Biochemist: The target is a bacterial protein with the N-terminal domain of a PadR transcription regulator. Where is the site, and what are the sequences?

Structural biologist: The site is mostly helical, with adjoining strands and loops. The binder is an antibody Fv.

Target: MEPKREPLTESYFYILLCLYSHANHGYGIMQEAGRLSGGRVKIGSGTMYGAVSNMIKKGWIMESDEESEELQNRGQGVKKKQYVLTGEGRRILEEEILRLTELLESAEKVTGSRPLH

Starting Fv: VH: DVQLQESGPSLVKPSQTLSLTCSVTGDYISSDFWSWIRKFPGNRLEYMGYVFSDGDLYYNPSLKSRISITRDTSKNQYYLDLNSVTTEDTATYYCANLPSDYWGQGTLVTVSA VL: DIVLTQSPATLSVTPGNSVSLSCRASQSKRLIIHWYQQKSHESPRLLIKYRRFLASGIPSRFRGRGRGTRFRLSINSVETEDFGMYFCQQATIDDNTFGGGTKLEIK

In silico complex, binder last:
């Protein structure tokens, strides 16, 4: 039996979305989620790192060995962890996109339909 | 700016292994499907398989006994090996990073005695 | 295995008219459907991803729709640069296939 997956919270959705195209570090994800949501979704650092820890446990994201180019240029050896989607994380994000698309299609059928009678 | 380029032999004999390399340069998308696709005479496309950034693999079931896709991250290259080729494997072979839509220009491989 | 059947195989159209290309799946699943264009001597080009999302740089005259087993690509007011081959692709985890293609040609 495959367990039914709950819909993603908006925070989880935006975290995965921010990793869609490239690796990103926690601060970059928080900034990009704000930009993508028009300022509506603000992920605090505690919530961010709690979500990341959980997603790593689920196998949806993983830490990357690559470092930020900007951090390397500072010469401090300070490294921020970068995160990348796994194949499973990509699958989870894609399933959510399709779920939302089908919800919108259902709403359109009801709200845009001509009378049945 | 991302560029993909296929390289390898243009002629392979039946029963041999077809080996191709895709070289990737530029600011590539690490969380894409690093794919191999071929176009047969008659304009039919076949999705052959991918490797994902975490090493996750997919092979088309019709090819699964003969195909191997591997990646060398230190060289930004990934590879196609197709074993035991026949003339039916004659096609233009593309490497692609999808769905970001970066494609190589394609390389024609002819399988002929 | 999921088979994608595209129809018609060839569609002749006068520029300025609108067309709809069909892609039918052999099984009803929650399918990831992408649409590609391929012109002569070019690599394929992504038009639509995830059934409905325009790819970067694709004009809004292209639209994707569909659910279940029936998917469509519409081109509103066809332009001369639109002629070529069109392919649908489904990309589920355990299956990844292209349709047979529709050739869009000038009437």
């Amino acid at each position: 039996m495959e367990p039914k997956r709950e819909p993603l919270t908006e925070s989880y959705f935006y975290i995965l979305l921010c990793l869609y195209s490239h690796a990103n570090h926690g601060y970059g994800i928080m900034q990009e989620a704000g930009r993508l949501s028009g300022g509506r979704v603000k992920i605090g650092s505690g919530t961010m790192y709690g979500a990341v820890s959980n997603m790593i446990k689920k196998g949806w994201i993983m830490e990357s060995d690559e470092e930020s180019e900007e951090l390397q240029n500072r010469g401090q050896g300070v490294k921020k962890k970068q995160y990348v989607l796994t194949g499973e994380g990509r699958r989870i994000l894609e399933e959510e996109i399709l779920r939302l698309t089908e919800l919108l299609e259902s709403a359109e059928k009801v709200t845009g339909s001509r009378p049945l009678h | 700016d991302v560029q993909l380029q296929e390289s390898g032999p243009s002629l392979v004999k039946p029963s041999q292994t077809l080996s191709l390399t895709c070289s990737v340069t530029g600011d590539y998308i690490s969380s894409d499907f690093w794919s191999w696709i071929r176009k047969f005479p008659g304009n039919r496309l076949e999705y052959m398989g991918y490797v994902f950034s975490d090493g996750d693999l997919y092979y088309n079931p019709s090819l699964k006994s003969r195909i191997s896709i591997t990646r060398d991250t230190s060289k930004n290259q990934y590879y196609l090996d197709l074993n035991s080729v026949t003339t039916e494997d004659t096609a233009t072979y593309y490497c692609a990073n999808l769905p970001s839509d970066y494609w190589g220009q394609g390389t024609l491989v002819t399988v002929s005695a | 295995d999921i088979v994608l059947t595209q129809s018609p195989a060839t569609l002749s159209v006068t520029p300025g008219n609108s067309v709809s290309l069909s892609c039918r799946a052999s099984q009803s699943k929650r399918l990831i459907i992408h649409w590609y264009q391929q012109k002569s001597h070019e690599s394929p080009r992504l038009l639509i991803k995830y059934r409905r999302f325009l790819a970067s740089g694709i004009p809004s005259r292209f639209r994707g729709r569909g659910r279940g087993t029936r998917f469509r690509l519409s081109i509103n007011s066809v332009e001369t640069e639109d002629f070529g081959m069109y392919f649908c692709q489904q990309a589920t985890i355990d299956d990844n296939t292209f349709g047979g293609g529709t050739k869009l040609e000038i009437k």

Numbering is sequential along each chain, and residues without a VH or VL label are the target's. Every structure and effect on binding here comes from a model, with no experiment behind it.

Biochemist: What does VH Asp32Thr in CDR-H1 do?

Structural biologist: It is predicted to improve binding, and becomes the incumbent, our best design so far. The aspartate forms a salt bridge with Arg90, whereas threonine has no steady partner. The contacts don't explain the gain, though burying a carboxylate may cost more than that bridge returns.

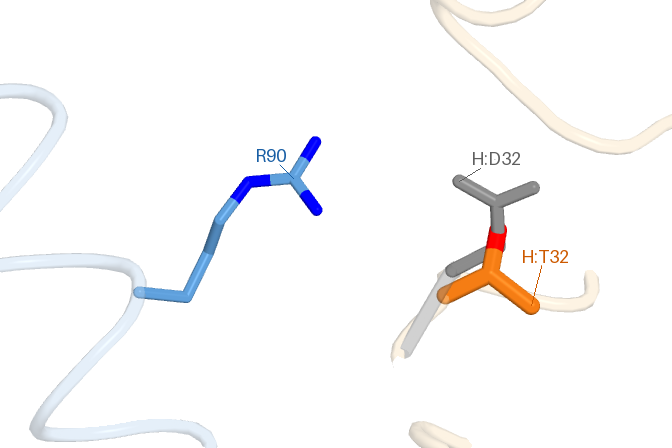
VH Asp32Thr beside Arg90, with the old side chain gray, the new one orange and target residues blue. In every panel, a dashed line is a polar contact in that particular model; only those that persist from model to model count as bonds in the text.

Biochemist: And VH Tyr28Ser/Phe52Leu/Pro99Asn, across the three heavy-chain CDRs?

Structural biologist: Predicted affinity is essentially unchanged, so the incumbent stays. The pose shifts, and VH Ser28 trades a backbone hydrogen bond to His22 for a bond to Glu66. VH Asn99 hydrogen-bonds to Tyr20 and Arg90, which proline only grazes. VH Leu52, however, loosens phenylalanine's hold on Thr86 and Gly87, so gains and losses may cancel.

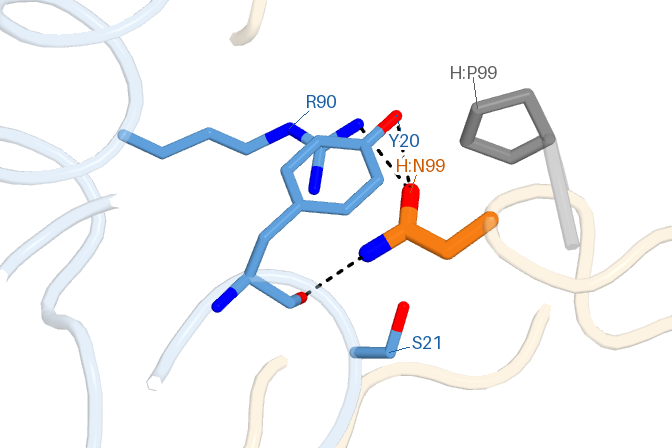
VH Pro99Asn near Tyr20, Ser21 and Arg90, with the old binder laid onto the new pose.

Biochemist: What about VH Tyr28Ser/Pro99Asn with VL Ile93Tyr in CDR-L3?

Structural biologist: Predicted affinity increases, and all three carry forward. VH Ser28 again reaches Glu66, while VH Asn99 bonds to Arg90 and the Tyr20 backbone. An amide can both donate and accept hydrogen bonds, which proline's ring cannot. VL Tyr93 rests against Arg91 as isoleucine does. No single mutation can claim the credit.

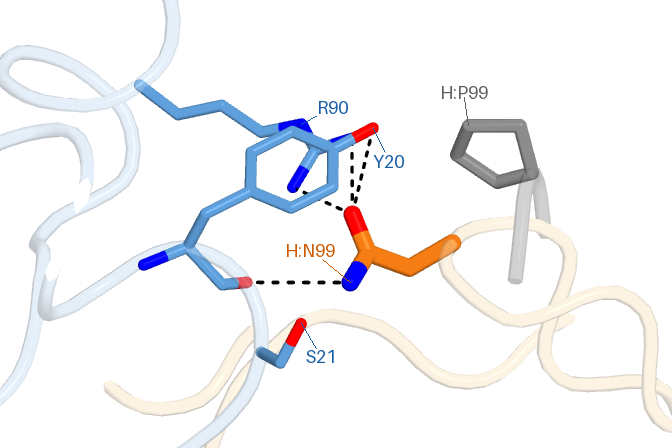
VH Pro99Asn with Tyr20, Ser21 and Arg90, the old binder superposed on the new pose.

Biochemist: How does VH Phe52Tyr/Asp54Arg with VL Arg51Gln fare, in the second CDR of each chain?

Structural biologist: It is predicted to impair binding severely. VH Tyr52 gains a bond to the Leu85 backbone but leaves Gly87 and Arg90. VH Arg54 keeps Met62 while dropping Thr86 and aspartate's bond to the Gly87 backbone. Neutral VL Gln51 forfeits the Glu102 salt bridge. Any of these could contribute.

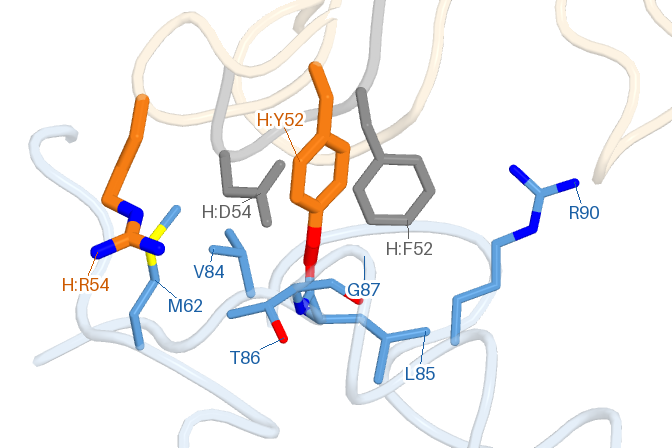
VH Phe52Tyr/Asp54Arg near Met62, Leu85, Thr86, Gly87 and Arg90.

Biochemist: What happens with VH Phe52Leu alone?

Structural biologist: Predicted affinity decreases. The ring covers Thr86, Gly87 and Arg90, whereas leucine just brushes Gly87. With these neighbours, the smaller side chain seems to leave that surface poorly covered.

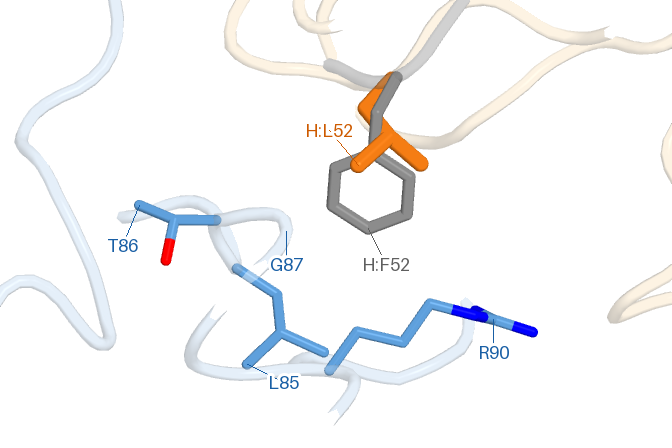
VH Phe52Leu beside Leu85, Thr86, Gly87 and Arg90.

Biochemist: Take VH Ser31Val in CDR-H1 with VL Arg30Trp/Arg52Asn in CDR-L1 and CDR-L2.

Structural biologist: Predicted affinity decreases sharply, and the mutant cannot be placed reliably, so its contacts are unknown. In the incumbent, VH Ser31 touches His22, while VL Arg30 and VL Arg52 pair with Glu102 and Glu108. Removing two positive charges opposite an acidic helix may hurt, as may the added bulk.

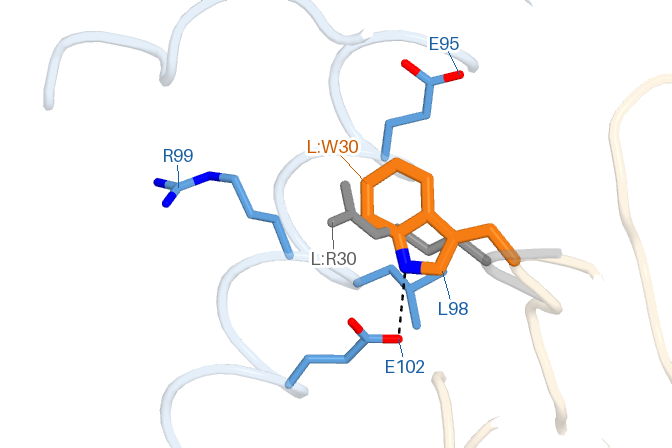
VL Arg30Trp with Glu95, Leu98, Arg99 and Glu102.

Biochemist: And VH Ser28Lys/Asp54Leu with VL Tyr50Val in CDR-L2?

Structural biologist: This is predicted to impair binding greatly. VH Lys28 loses serine's bond to Glu66, and VH Leu54 gives up Met62, Thr86 and Gly87. VL Tyr50 lies against Tyr20, Glu94 and Ile97, hydrogen-bonding to the first two, while valine reaches only Ile97 and Leu98. The missing ring is a plausible culprit, but it isn't isolated.

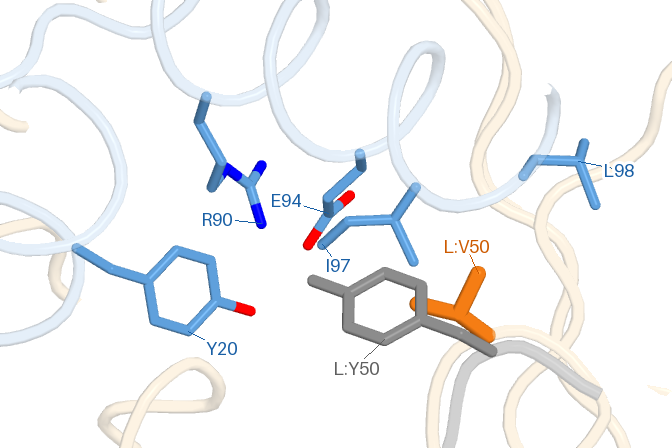
VL Tyr50Val among Tyr20, Glu94, Ile97 and Leu98.

Biochemist: What does VL Leu31Ile in CDR-L1 do?

Structural biologist: It is predicted to impair binding. Both isomers only skim Leu98, so direct contacts don't explain it. Branching nearer the backbone might disturb the loop, and across the interface VH Ser30 loses its bond to Glu66.

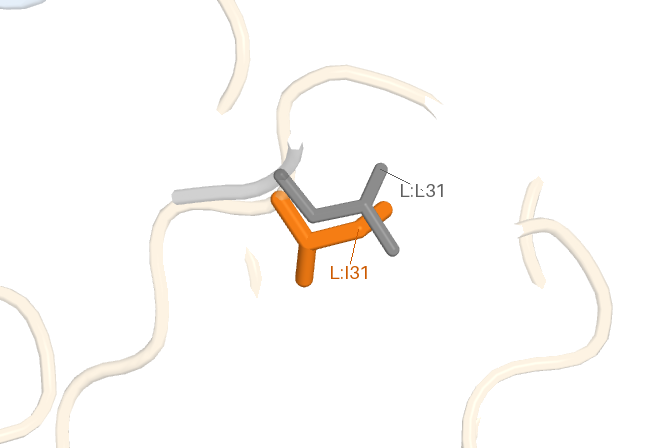
VL Leu31Ile, with no target residue close enough to be drawn.

Biochemist: How about VL Phe53Tyr in CDR-L2?

Structural biologist: Predicted affinity decreases steeply. Phenylalanine sits against Ile97, but tyrosine leaves it and makes only glancing contact with Thr101 and Leu104. VH Ser28 and VH Asn99 lose their hydrogen bonds too. Perhaps the hydroxyl fits this nonpolar patch badly and unsettles the wider interface.

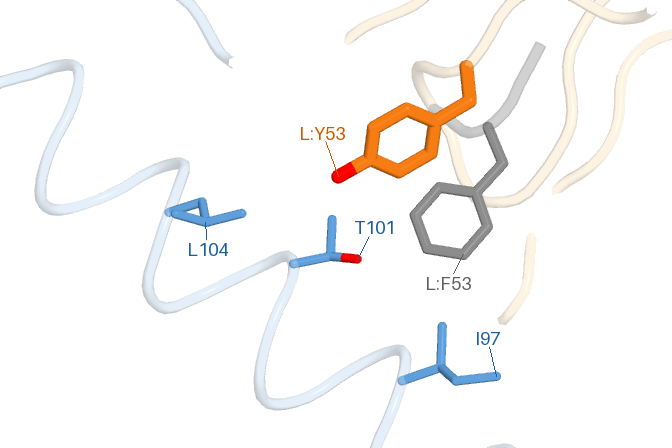
VL Phe53Tyr near Ile97, Thr101 and Leu104.

Biochemist: What of VH Asp27Leu/Phe52Leu/Asp54Lys, in CDR-H1 and CDR-H2?

Structural biologist: The trio is predicted to improve binding and becomes the incumbent. VH Leu27 meets His22, where aspartate has no lasting contact. VH Leu52 now nestles against Met62 and Thr86, which VH Asp54 occupied and VH Lys54 leaves free. VH Ser31 and VH Thr32 gain bonds to the backbones of Ala23 and Ser21. Since VH Phe52Leu alone is unfavorable, its companions either outweigh it or give it a better seat.

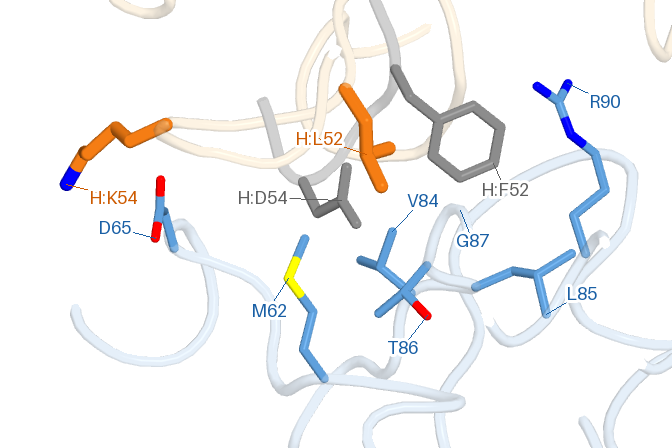
VH Phe52Leu/Asp54Lys near Met62, Asp65, Thr86, Gly87 and Arg90.

Biochemist: And VL Arg30Lys/Arg51His/Arg52Tyr?

Structural biologist: Here predicted affinity decreases. VL Lys30 leaves Glu102 and ends up near the like charge of Arg5. VL His51 also loses a Glu102 salt bridge. VL Tyr52 keeps Thr101 and adds Pro115, but gives up the Glu108 bridge. The new packing apparently cannot replace those ion pairs.

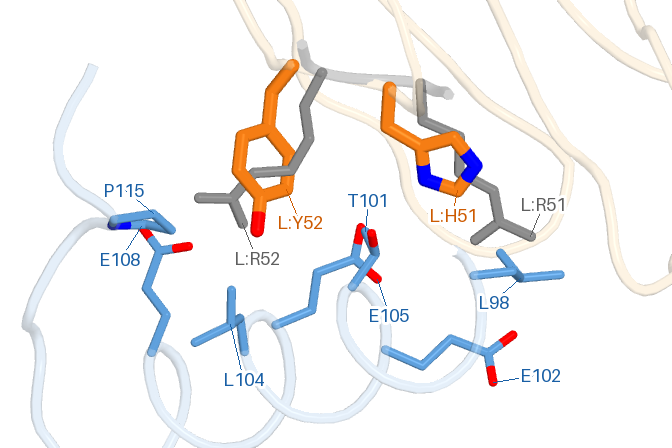
VL Arg51His/Arg52Tyr with Leu98, Thr101, Glu102, Glu108 and Pro115.

Biochemist: What comes of VH Phe33Tyr in CDR-H1 with VL Ile32Val/Tyr93Leu?

Structural biologist: Together they are predicted to impair binding. VH Tyr33 adds bonds to the Thr86 and Gly87 backbones but loses Leu85. The shorter VL Val32 keeps Glu94 without reaching Leu98, and VL Leu93 moves from Arg91 to Gly87 and Arg90. Lost nonpolar contact may outweigh the new bonds.

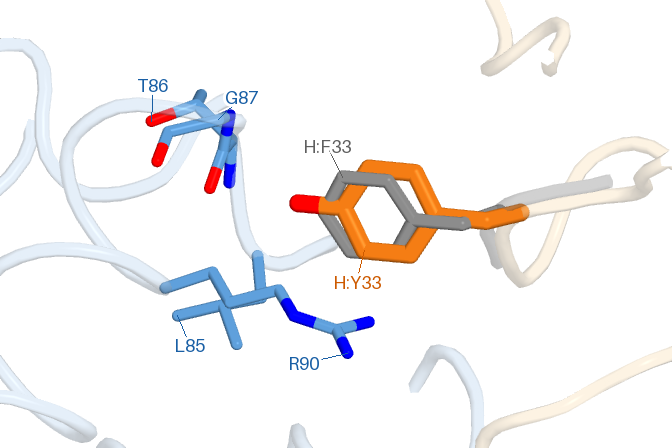
VH Phe33Tyr beside Leu85, Thr86, Gly87 and Arg90.

Biochemist: How does VL Tyr50Phe compare?

Structural biologist: Predicted affinity holds about level, and the incumbent stays. Phenylalanine loses Tyr20 and the hydrogen bond to Glu94, yet still lies against Glu94 and Ile97. That suggests the hydroxyl adds little, perhaps because its bonds merely replace ones to water.

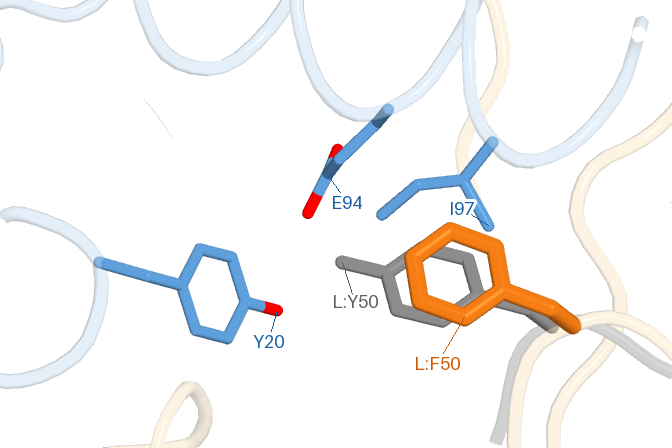
VL Tyr50Phe with Tyr20, Glu94 and Ile97.

Biochemist: And VH Phe33Val?

Structural biologist: The change is predicted to impair binding. Phenylalanine spans Leu85, Thr86, Gly87 and Arg90, while valine scarcely reaches Arg90. This single mutation suggests the position needs a broad side chain.

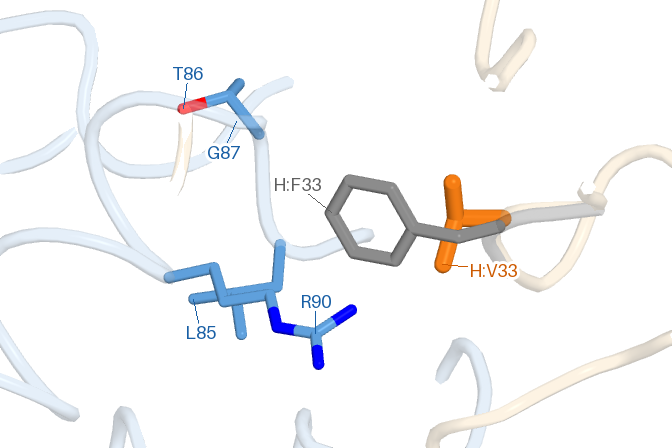
VH Phe33Val near Leu85, Thr86, Gly87 and Arg90.

Biochemist: What about VH Leu27Gly/Ser28His/Phe33His, all in CDR-H1?

Structural biologist: Predicted affinity decreases. VH Gly27 has no side chain to offer His22, and the smaller, more polar ring of VH His33 retains only Arg90. VH His28 hydrogen-bonds to Glu66, which serine by now only grazes, but that seemingly fails to compensate.

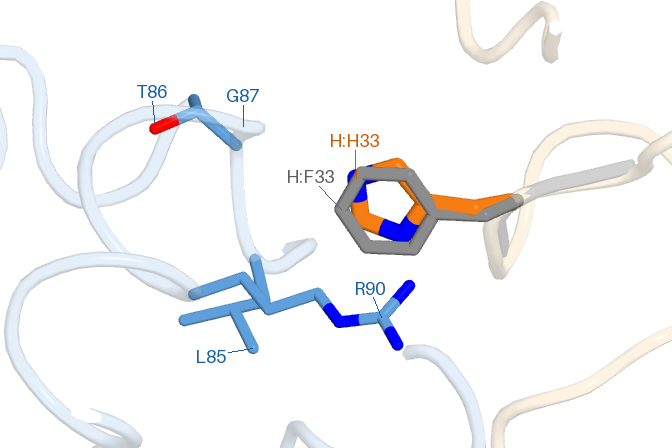
VH Phe33His with Leu85, Thr86, Gly87 and Arg90.

Biochemist: What does VL Arg30Gln do?

Structural biologist: It leaves predicted affinity much the same, so it isn't kept. Glutamine loses Arg99 but still touches Leu98, and swaps the Glu102 salt bridge for a hydrogen bond. This charge seems dispensable, perhaps because VL Arg51 also pairs with Glu102.

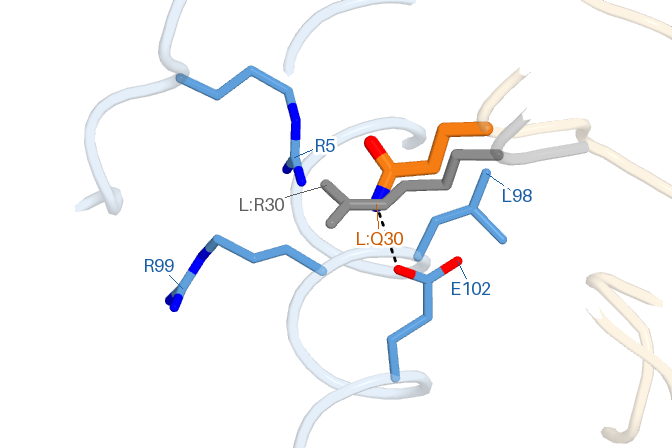
VL Arg30Gln near Arg5, Leu98, Arg99 and Glu102.

Biochemist: Which design is best overall?

Structural biologist: The one with VH Asp27Leu/Tyr28Ser/Asp32Thr/Phe52Leu/Asp54Lys/Pro99Asn and VL Ile93Tyr. Its predicted binding is far better than the starting design's, and its interface is modelled with confidence.

Final Fv: VH: DVQLQESGPSLVKPSQTLSLTCSVTGLSISSTFWSWIRKFPGNRLEYMGYVLSKGDLYYNPSLKSRISITRDTSKNQYYLDLNSVTTEDTATYYCANLNSDYWGQGTLVTVSA VL: DIVLTQSPATLSVTPGNSVSLSCRASQSKRLIIHWYQQKSHESPRLLIKYRRFLASGIPSRFRGRGRGTRFRLSINSVETEDFGMYFCQQATYDDNTFGGGTKLEIK

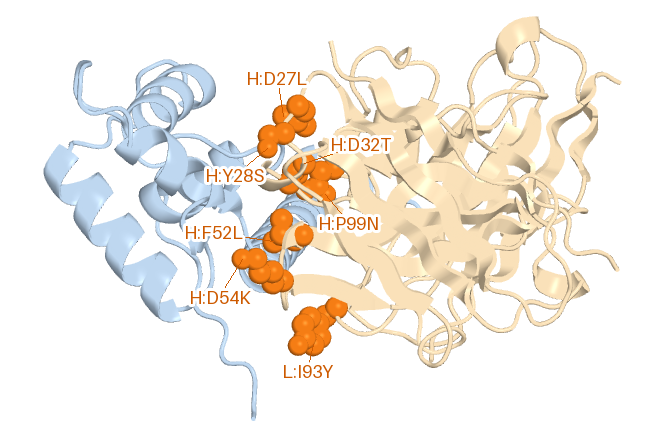
The final complex, target pale blue and binder pale orange, with side chains that differ from the start as orange spheres.

Biochemist: So what does this target want from a binder?

Structural biologist: The predictions favor phenylalanine at VH 33, covering Leu85 to Gly87 and Arg90, and at VL 53, against Ile97. VL 50 takes either tyrosine or phenylalanine. Arginines at VL 51 and VL 52 suit Glu102 and Glu108, while VL 30 tolerates glutamine. At VH 32, threonine is preferred to aspartate despite nearby Arg90.

With support only from combinations, they also favor VH Leu27 against His22, VH Asn99 bonding to Tyr20 and Arg90, and VH Leu52 alongside VH Lys54. They argue against shrinking VH Phe33, adding a hydroxyl at VL 53, putting isoleucine at VL 31 or removing several VL arginines at once.